A binder at this site has to cover nonpolar side chains on the target's helices, satisfy the backbone hydrogen-bonding groups along a strand, and accommodate the charged residues around both. The target is a MaoC-like domain-containing protein from Alphaproteobacteria, and the binder is a 90-residue minibinder. All structures and effects on binding described here are computed predictions, not laboratory measurements.

Target sequence: MTAVGDILPEFVVDPVDAEAMKEWAVFLHDPNPIHLDATVVQAKGLGDRVINQGPANVAYVMNMLAAAFPGATLTAIESRFVDNVYAGERVVASGAITAIADGAVTCTIALVAGDGRPVITGTASMRLP

Starting binder: MKRVRVRLENPSGEIIIDVDPEEEKKEAIEQYEELLDEFDELKERFKEQFPYEGVPYLYLVRLMQKLMQLMDEEYSPDGGTLISFEFIDD

Predicted starting complex, target first:
């Protein structure tokens, strides 16, 4: 990882598991039933399957950053949420270096579900070791 | 002084808070302490779906959840929600 335009190693979850969402609910203290009960998702008009927690989606991006820049310190991250992740979907975190200067790296970040549906767009900055 | 600035913004409004990262890490560890033994088993069952083992990222995920609950108890990811973390050292 040495140049502007370099692609970060992807972080893949395949599939996003409804049982893991129950554990996320415990870790996050998140009682929202859209993560646990597909009939609630249907009743709200949001689809037919349980929906992954937004903080879990950001954690996948953070896992990509940690793998891409071992020993680096996160200094900023900005994430815009544009869609949901449903149980059973494959998700891919990706990014590209946009700037390198003075021991710091800035990159794009994205999380994409299914066959290309965007979920997160944003940027991140790291201080290299 | 080291701080983490957390911002959540959606069409309804904006929350910005500054926190001491060491206090938040301590609180996150305390909340998950009773699950530590089970956490290794959970990671083995659901590899790649839980945060890297480093505690630093768990507190950010927890802070995000807190803001989401304060702003809108039902998170709505329709392109209108922005969350950011900025690490400040002054």
């Amino acid at each position: 990882m040495t140049a502007v335009g370099d692609i970060l190693p992807e972080f893949v979850v395949d599939p996003v598991d409804a049982e893991a969402m129950k554990e996320w609910a415990v870790f996050l203290h998140d009682p929202n039933p859209i993560h646990l009960d597909a009939t609630v998702v249907q009743a709200k008009g949001l689809g037919d399957r349980v929906i992954n927690q937004g903080p879990a989606n950001v954690a996948y991006v953070m896992n990509m950053l940690a793998a891409a820049f071992p020993g680096a310190t996160l200094t900023a991250i900005e994430s815009r949420f544009v869609d949901n992740v449903y149980a059973g979907e494959r998700v891919v975190a990706s990014g590209a270096i946009t700037a390198i200067a003075d021991g710091a790296v800035t990159c794009t970040i994205a999380l994409v579900a299914g066959d290309g549906r965007p979920v997160i767009t944003g940027t991140a900055s790291m201080r290299l070791p | 002084m080291k701080r983490v600035r957390v911002r959540l913004e959606n069409p309804s409004g904006e929350i910005i808070i500054d926190v001491d990262p060491e206090e938040e890490k301590k609180e996150a560890i305390e909340q998950y302490e009773e699950l530590l033994d089970e956490f290794d088993e959970l990671k083995e069952r659901f590899k790649e779906q839980f945060p890297y083992e480093g505690v630093p990222y768990l507190y950010l995920v927890r802070l995000m959840q807190k803001l989401m609950q304060l702003m809108d108890e039902e998170y709505s990811p329709d392109g209108g929600t922005l969350i950011s973390f900025e690490f400040i050292d002054d």

At the start, the binder's third strand pairs with the target strand running from Thr75 to Phe81. Its third helix lies across the target's Pro55, Val58 and Met62, while its first two helices reach the target's Phe27 and Glu23. Each design is made from the running best, initially this starting binder.

Predicted engagement of the target by the Q49E+E74P variant persists about unchanged. In the binder's second helix, Gln49 only grazes the target, whereas Glu49 makes a backbone hydrogen bond to target Asn63. Proline at loop position 74 gives up a salt bridge to target Lys44. These changes may cancel or may each matter little, and neither edit is kept.

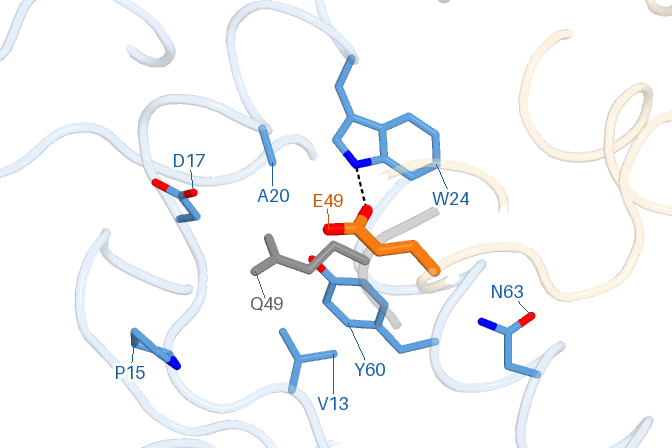
Q49E is shown near target Ala20, Trp24, Tyr60 and Asn63, with the old side chain gray, the new one orange and target residues blue. Throughout, dashed lines are the polar contacts of just the one model drawn; the text follows the consensus of the predictions, so the two can differ.

A change is made to the binder's third helix: L58M. The predicted outcome for binding is essentially no change. Leucine has no steady partner, and the longer methionine reaches target Phe27, but binder Met64 loses touch with target Gly54. The starting binder remains the running best.

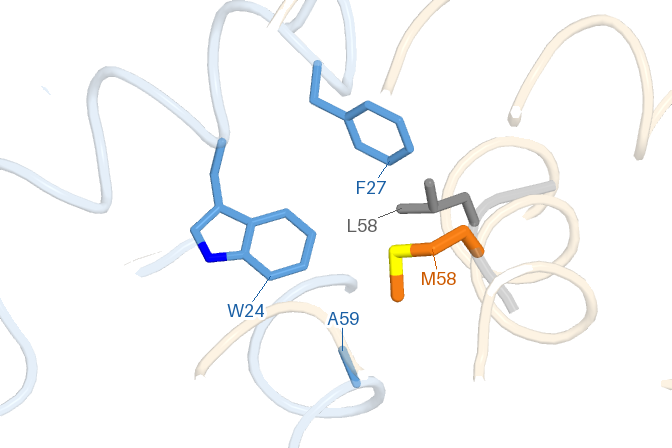
L58M is shown with target Trp24, Phe27 and Ala59.

When P77G is introduced, the modelled complex is hardly different. The loop proline skims target Val82 and Asp83, while glycine forms a backbone hydrogen bond to target Asn84. Glycine also makes loops more flexible, which may offset the new bond. The edit is dropped.

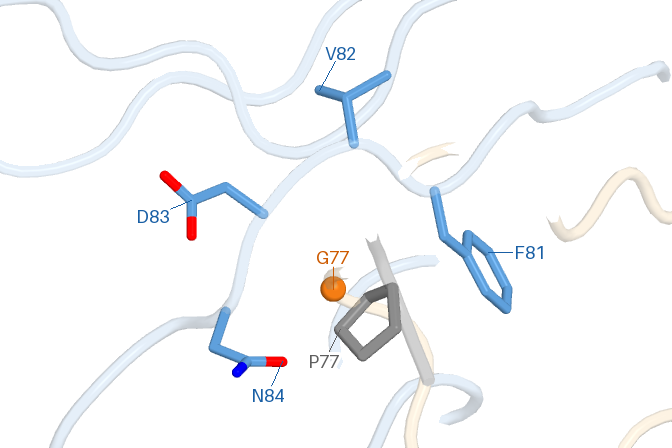
P77G is shown with target Phe81, Val82, Asp83 and Asn84.

According to the prediction, the F39L variant binds about as well as the running best. Neither the aromatic ring nor the smaller leucine makes steady target contact from this binder loop, so there is little to gain or lose directly. Phenylalanine stays.

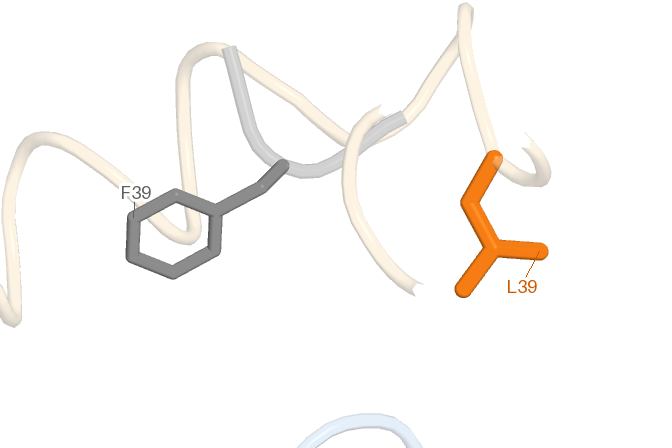
F39L is shown with the old binder laid onto the new pose and no target residue near enough to draw.

The G79I variant is compared with the running best, and its predicted binding is judged better. In the loop before the binder's third strand, glycine makes a backbone hydrogen bond to target Arg80. Isoleucine instead rests against target Val82 and Asp83, and the surface it buries plausibly outweighs the lost bond. G79I is carried forward.

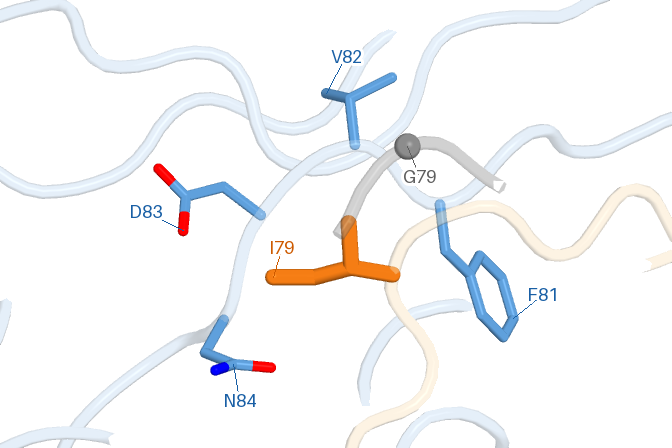
G79I is shown with target Phe81, Val82, Asp83 and Asn84, the old binder laid onto the new pose.

Modelled engagement by the Q65R variant stays much the same. In the binder's third helix, glutamine already lies against target Leu28 and Asp30 and hydrogen-bonds to the latter. Arginine keeps that packing, forms a salt bridge with target Asp30 and bonds to the backbone of target His29. The cost of stripping water from the charges may absorb the gain, and the edit is not kept.

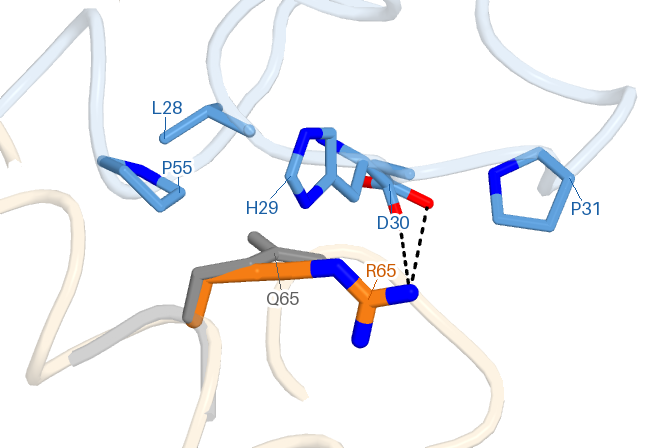
Q65R is shown with target Leu28, His29 and Asp30.

The binder receives Q31L in its first helix, and the predicted outcome is an improvement. Glutamine only brushes target Phe27 and His29, whereas leucine settles against the Phe27 ring, probably a better match for that nonpolar surface. Elsewhere, binder Arg62 gains a hydrogen bond to the same residue's backbone. Q31L joins G79I in the running best.

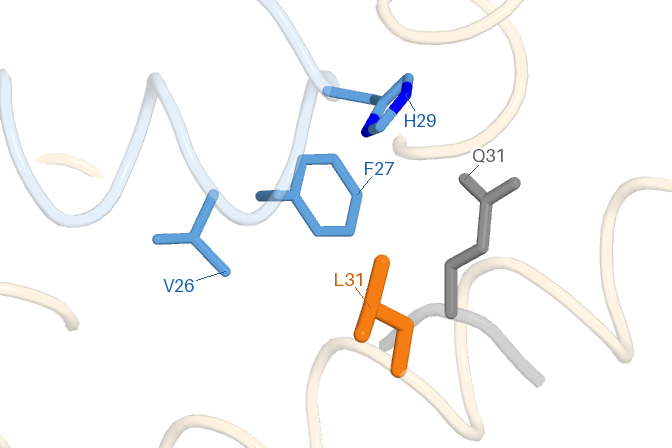
Q31L is shown with target Val26, Phe27 and His29.

When Y57Q+S76E is introduced, the complex is predicted to be weaker. Tyr57 in the binder's third helix covers target Met62 and Leu74, while glutamine scarcely reaches Met62. In the following loop, replacing binder Ser76 with glutamate preserves a hydrogen bond to target His35, loses those to the backbone of target Gly54, and puts negative charge beside target Asp30. Either edit could be responsible, and both are discarded.

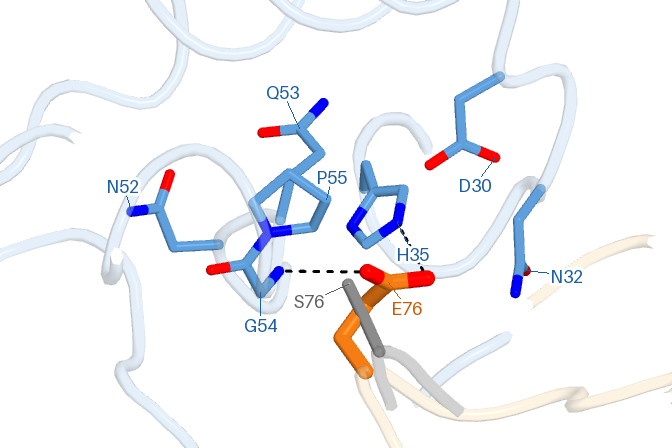
S76E is shown with target Asp30, His35 and Gly54.

According to the prediction, Q65R, now made alongside binder Leu31, gives worse binding than the running best. Arginine again forms a salt bridge with target Asp30, but binder Gln69 loses its hydrogen bond to the backbone of target His29, and binder Arg45 no longer lies against target Asp17. The bridge brings no net benefit in either design, and the edit's cost seems to depend on its surroundings. Glutamine stays.

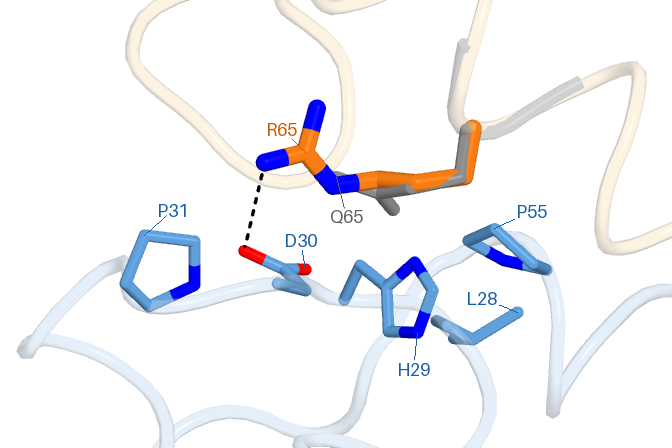
Q65R is shown with target Leu28, His29, Asp30 and Pro55.

The A28L+I83M variant is set against the running best, and its computed binding is judged far worse. Leucine in the first helix makes fuller contact with target Phe27 than alanine does. In the third strand, methionine keeps the backbone pairing with target Ser79 but loses isoleucine's contact with target Phe81. Losing a branched, strand-favoring side chain is a plausible cause, although the edits are not tested apart. Neither is kept.

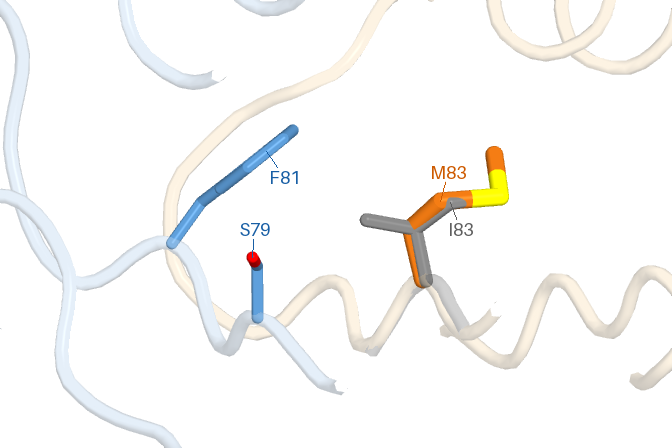
I83M is shown with target Ser79 and Phe81.

Predicted engagement of the target by the E53I+T81K variant intensifies. Binder Glu53, in a loop, hardly meets target Ala66, whereas isoleucine lies against target Met62 and Asn63 and makes a backbone hydrogen bond to Asn63. Binder position 81 keeps its strand pairing with target Phe81, and binder Glu9 gains a salt bridge to target Arg80. The added nonpolar cover is an appealing explanation, but credit belongs to the pair, and both edits are carried forward.

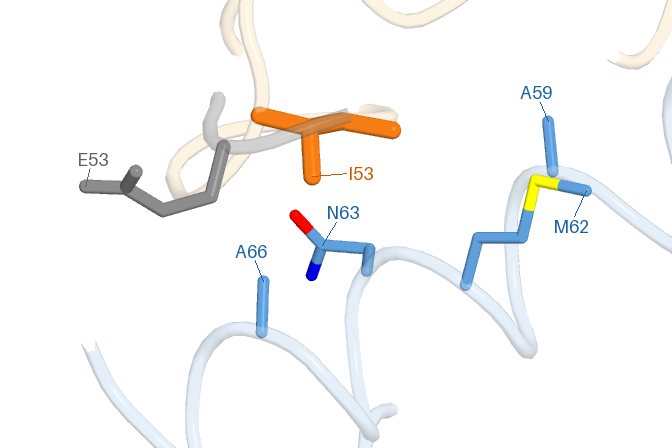
E53I is shown with target Ala59, Met62, Asn63 and Ala66.

A change is made to the third strand: S84T. The predicted outcome is a steep decline in binding. Serine sits against target Glu78, while threonine only skims target Ile77 and Glu78, and the bridge from binder Glu9 to target Arg80 disappears. Threonine usually suits strands, so its extra methyl group may disturb the local fit, though the contacts do not fully explain so large a loss. Serine stays.

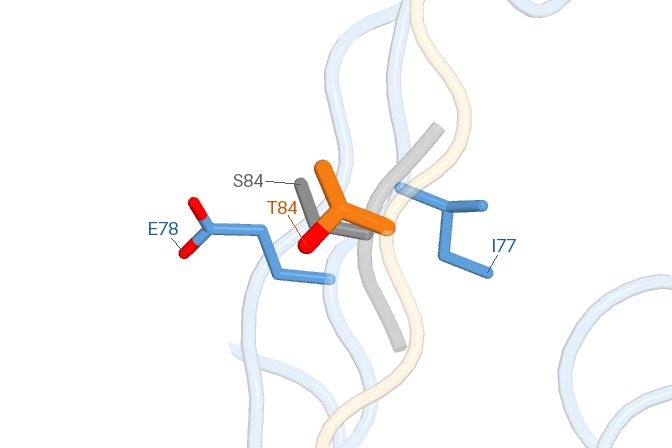
S84T is shown with target Ile77 and Glu78.

When Y75K is introduced, the modelled complex is much weaker. The binder's loop tyrosine leans on target Asn32, which lysine hardly reaches. A broad, rigid ring may support this loop in a way that a flexible, charged chain cannot, but the lost contact alone is a thin explanation. The edit is dropped.

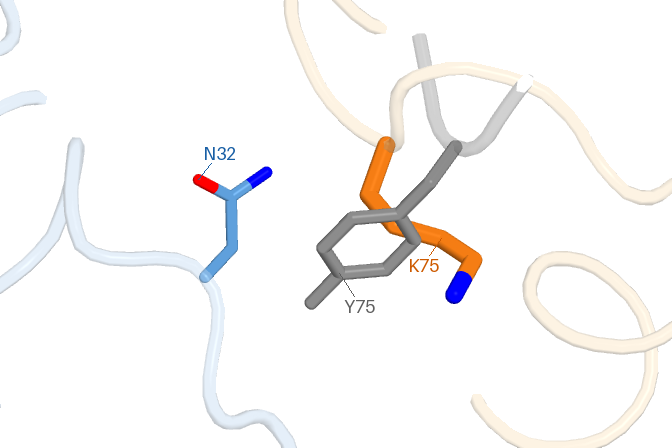
Y75K is shown with target Asn32, the old binder laid onto the new pose.

According to the prediction, the L82D variant binds far worse than the running best. This third-strand leucine lies against target Glu78 and Arg80. Aspartate touches both and forms a salt bridge with the arginine, but also brings its charge close to the glutamate. Leucine probably suits the spot because it can meet the hydrocarbon stems of both without repelling either, and it is retained.

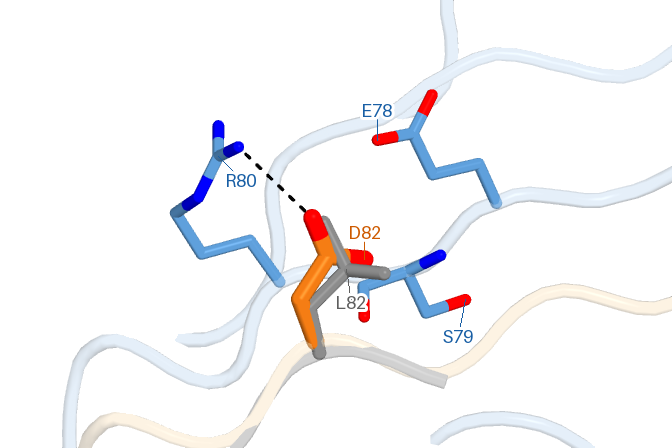
L82D is shown with target Glu78, Ser79 and Arg80.

The Y52N+S76E variant is weighed against the running best, and its predicted binding is judged far worse. At binder loop position 52, asparagine keeps tyrosine's contacts with target Asn63, Ala66 and Ala67. At position 76, neither side chain has a steady partner. Binder Phe39, which by now touches target Lys22, Glu23 and Val26, loses those contacts, but the edited sites themselves do not explain the result. Both edits are discarded.

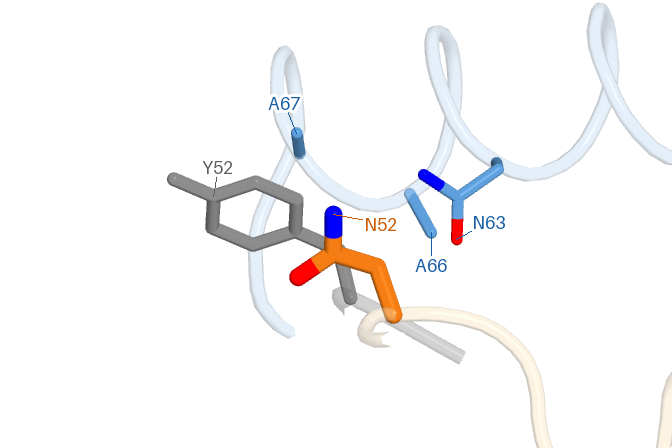
Y52N is shown with target Asn63, Ala66 and Ala67.

Computed engagement by the Q49E+M64F variant wanes sharply. Binder Gln49 now hydrogen-bonds to target Trp24 and rests on target Tyr60, and glutamate trades these for target Val13. In the third helix, phenylalanine keeps methionine's contact with target Val58 but exchanges target Pro55 for Phe81. The earlier tolerated design containing Q49E does not clear that edit, since Gln49 has little contact there to lose. Neither edit is kept.

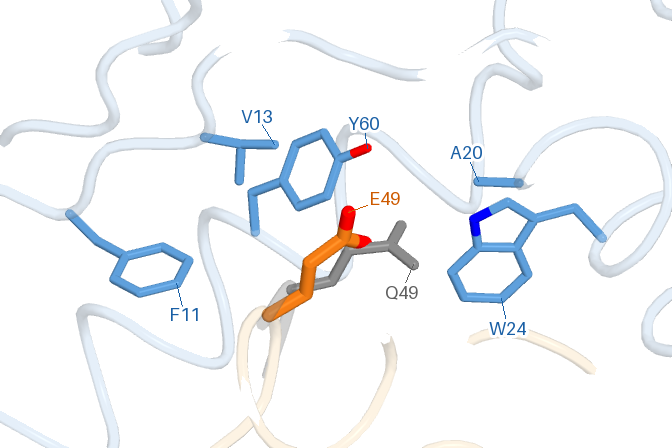
Q49E is shown with target Val13, Trp24 and Tyr60.

The binder receives F46M in its second helix, and the predicted outcome is little change. Phenylalanine touches target Phe27, whereas methionine has no steady partner. That contact may be dispensable because other binder residues also cover the ring, or a new salt bridge from binder Arg45 to target Asp17 may compensate. The running best stands.

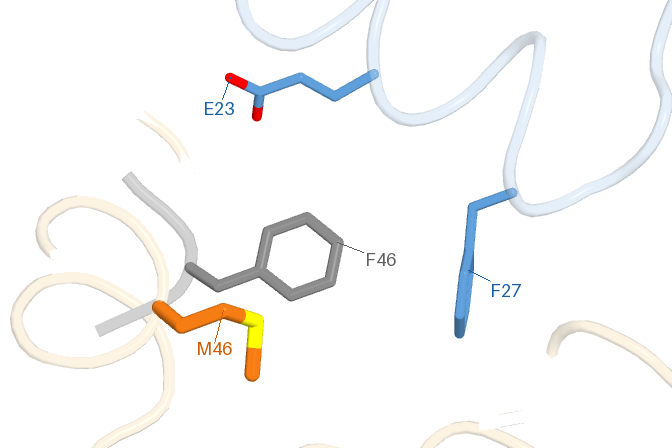
F46M is shown with target Glu23 and Phe27.

When S76E is introduced alone, the complex is predicted to be much weaker. The loop serine has no steady contact and glutamate merely grazes target Asn32, so local contacts leave the loss unexplained, although binder Phe39 again parts from target Lys22 and Glu23. S76E could therefore account for both earlier losses that include it, leaving the effects of Y57Q and Y52N unresolved. Serine stays.

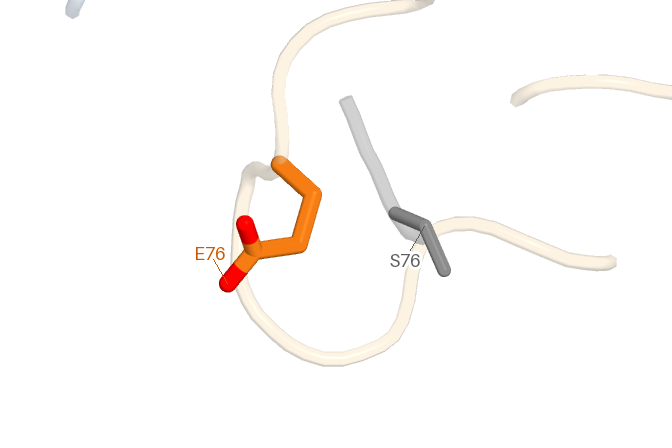
S76E is shown with no target residue near enough to draw.

According to the prediction, the V61T variant binds worse than the running best. Valine in the binder's third helix nestles among target Trp24, Pro55, Val58, Ala59 and Met62, whereas threonine keeps only Trp24 and Pro55. The two side chains have nearly the same shape, so the likely cost is placing a hydroxyl group where the nonpolar surroundings suit a methyl. The edit is dropped.

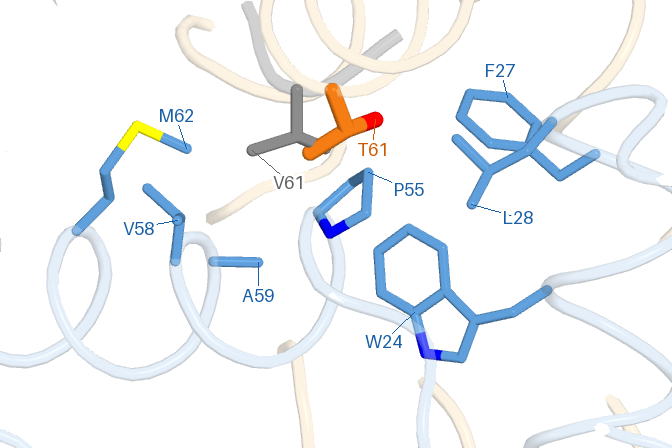
V61T is shown with target Trp24, Pro55, Val58, Ala59 and Met62.

The overall best design is G79I+Q31L+E53I+T81K. It is predicted to bind far better than the starting binder, and its interface is modelled with confidence.

Final binder: MKRVRVRLENPSGEIIIDVDPEEEKKEAIELYEELLDEFDELKERFKEQFPYIGVPYLYLVRLMQKLMQLMDEEYSPDIGKLISFEFIDD

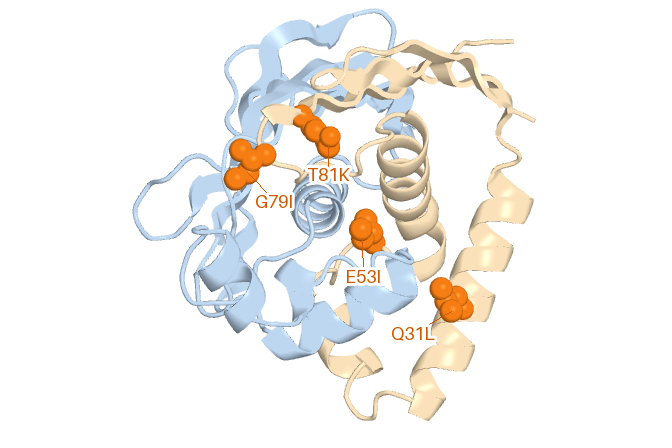
The whole final complex is shown with the target pale blue, the binder pale orange and side chains that differ from the start as orange spheres.

The predictions favor a binder that combines strand pairing with broad nonpolar cover. Binder positions 80, 81, 83, 85 and 87 bond to the target strand through the backbone, while binder Tyr57, Leu60, Val61, Met64 and Met68 cover the patch around target Pro55, Val58 and Met62. The gains come at the margins, from leucine at binder position 31 against target Phe27 and isoleucine at 79 against target Val82 and Asp83. Isoleucine at 53, against target Met62 and Asn63, is favored in combination with lysine at 81.

The predictions also favor keeping the binder's nonpolar Val61 and Leu82, its aromatic Tyr75 and its small serines at 76 and 84. They argue against threonine at 61 or 84, lysine at 75 and negative charge at 76 or 82. An added salt bridge is not enough in itself, since neither the one to target Asp30 nor the one from binder position 82 to target Arg80 comes with better predicted binding.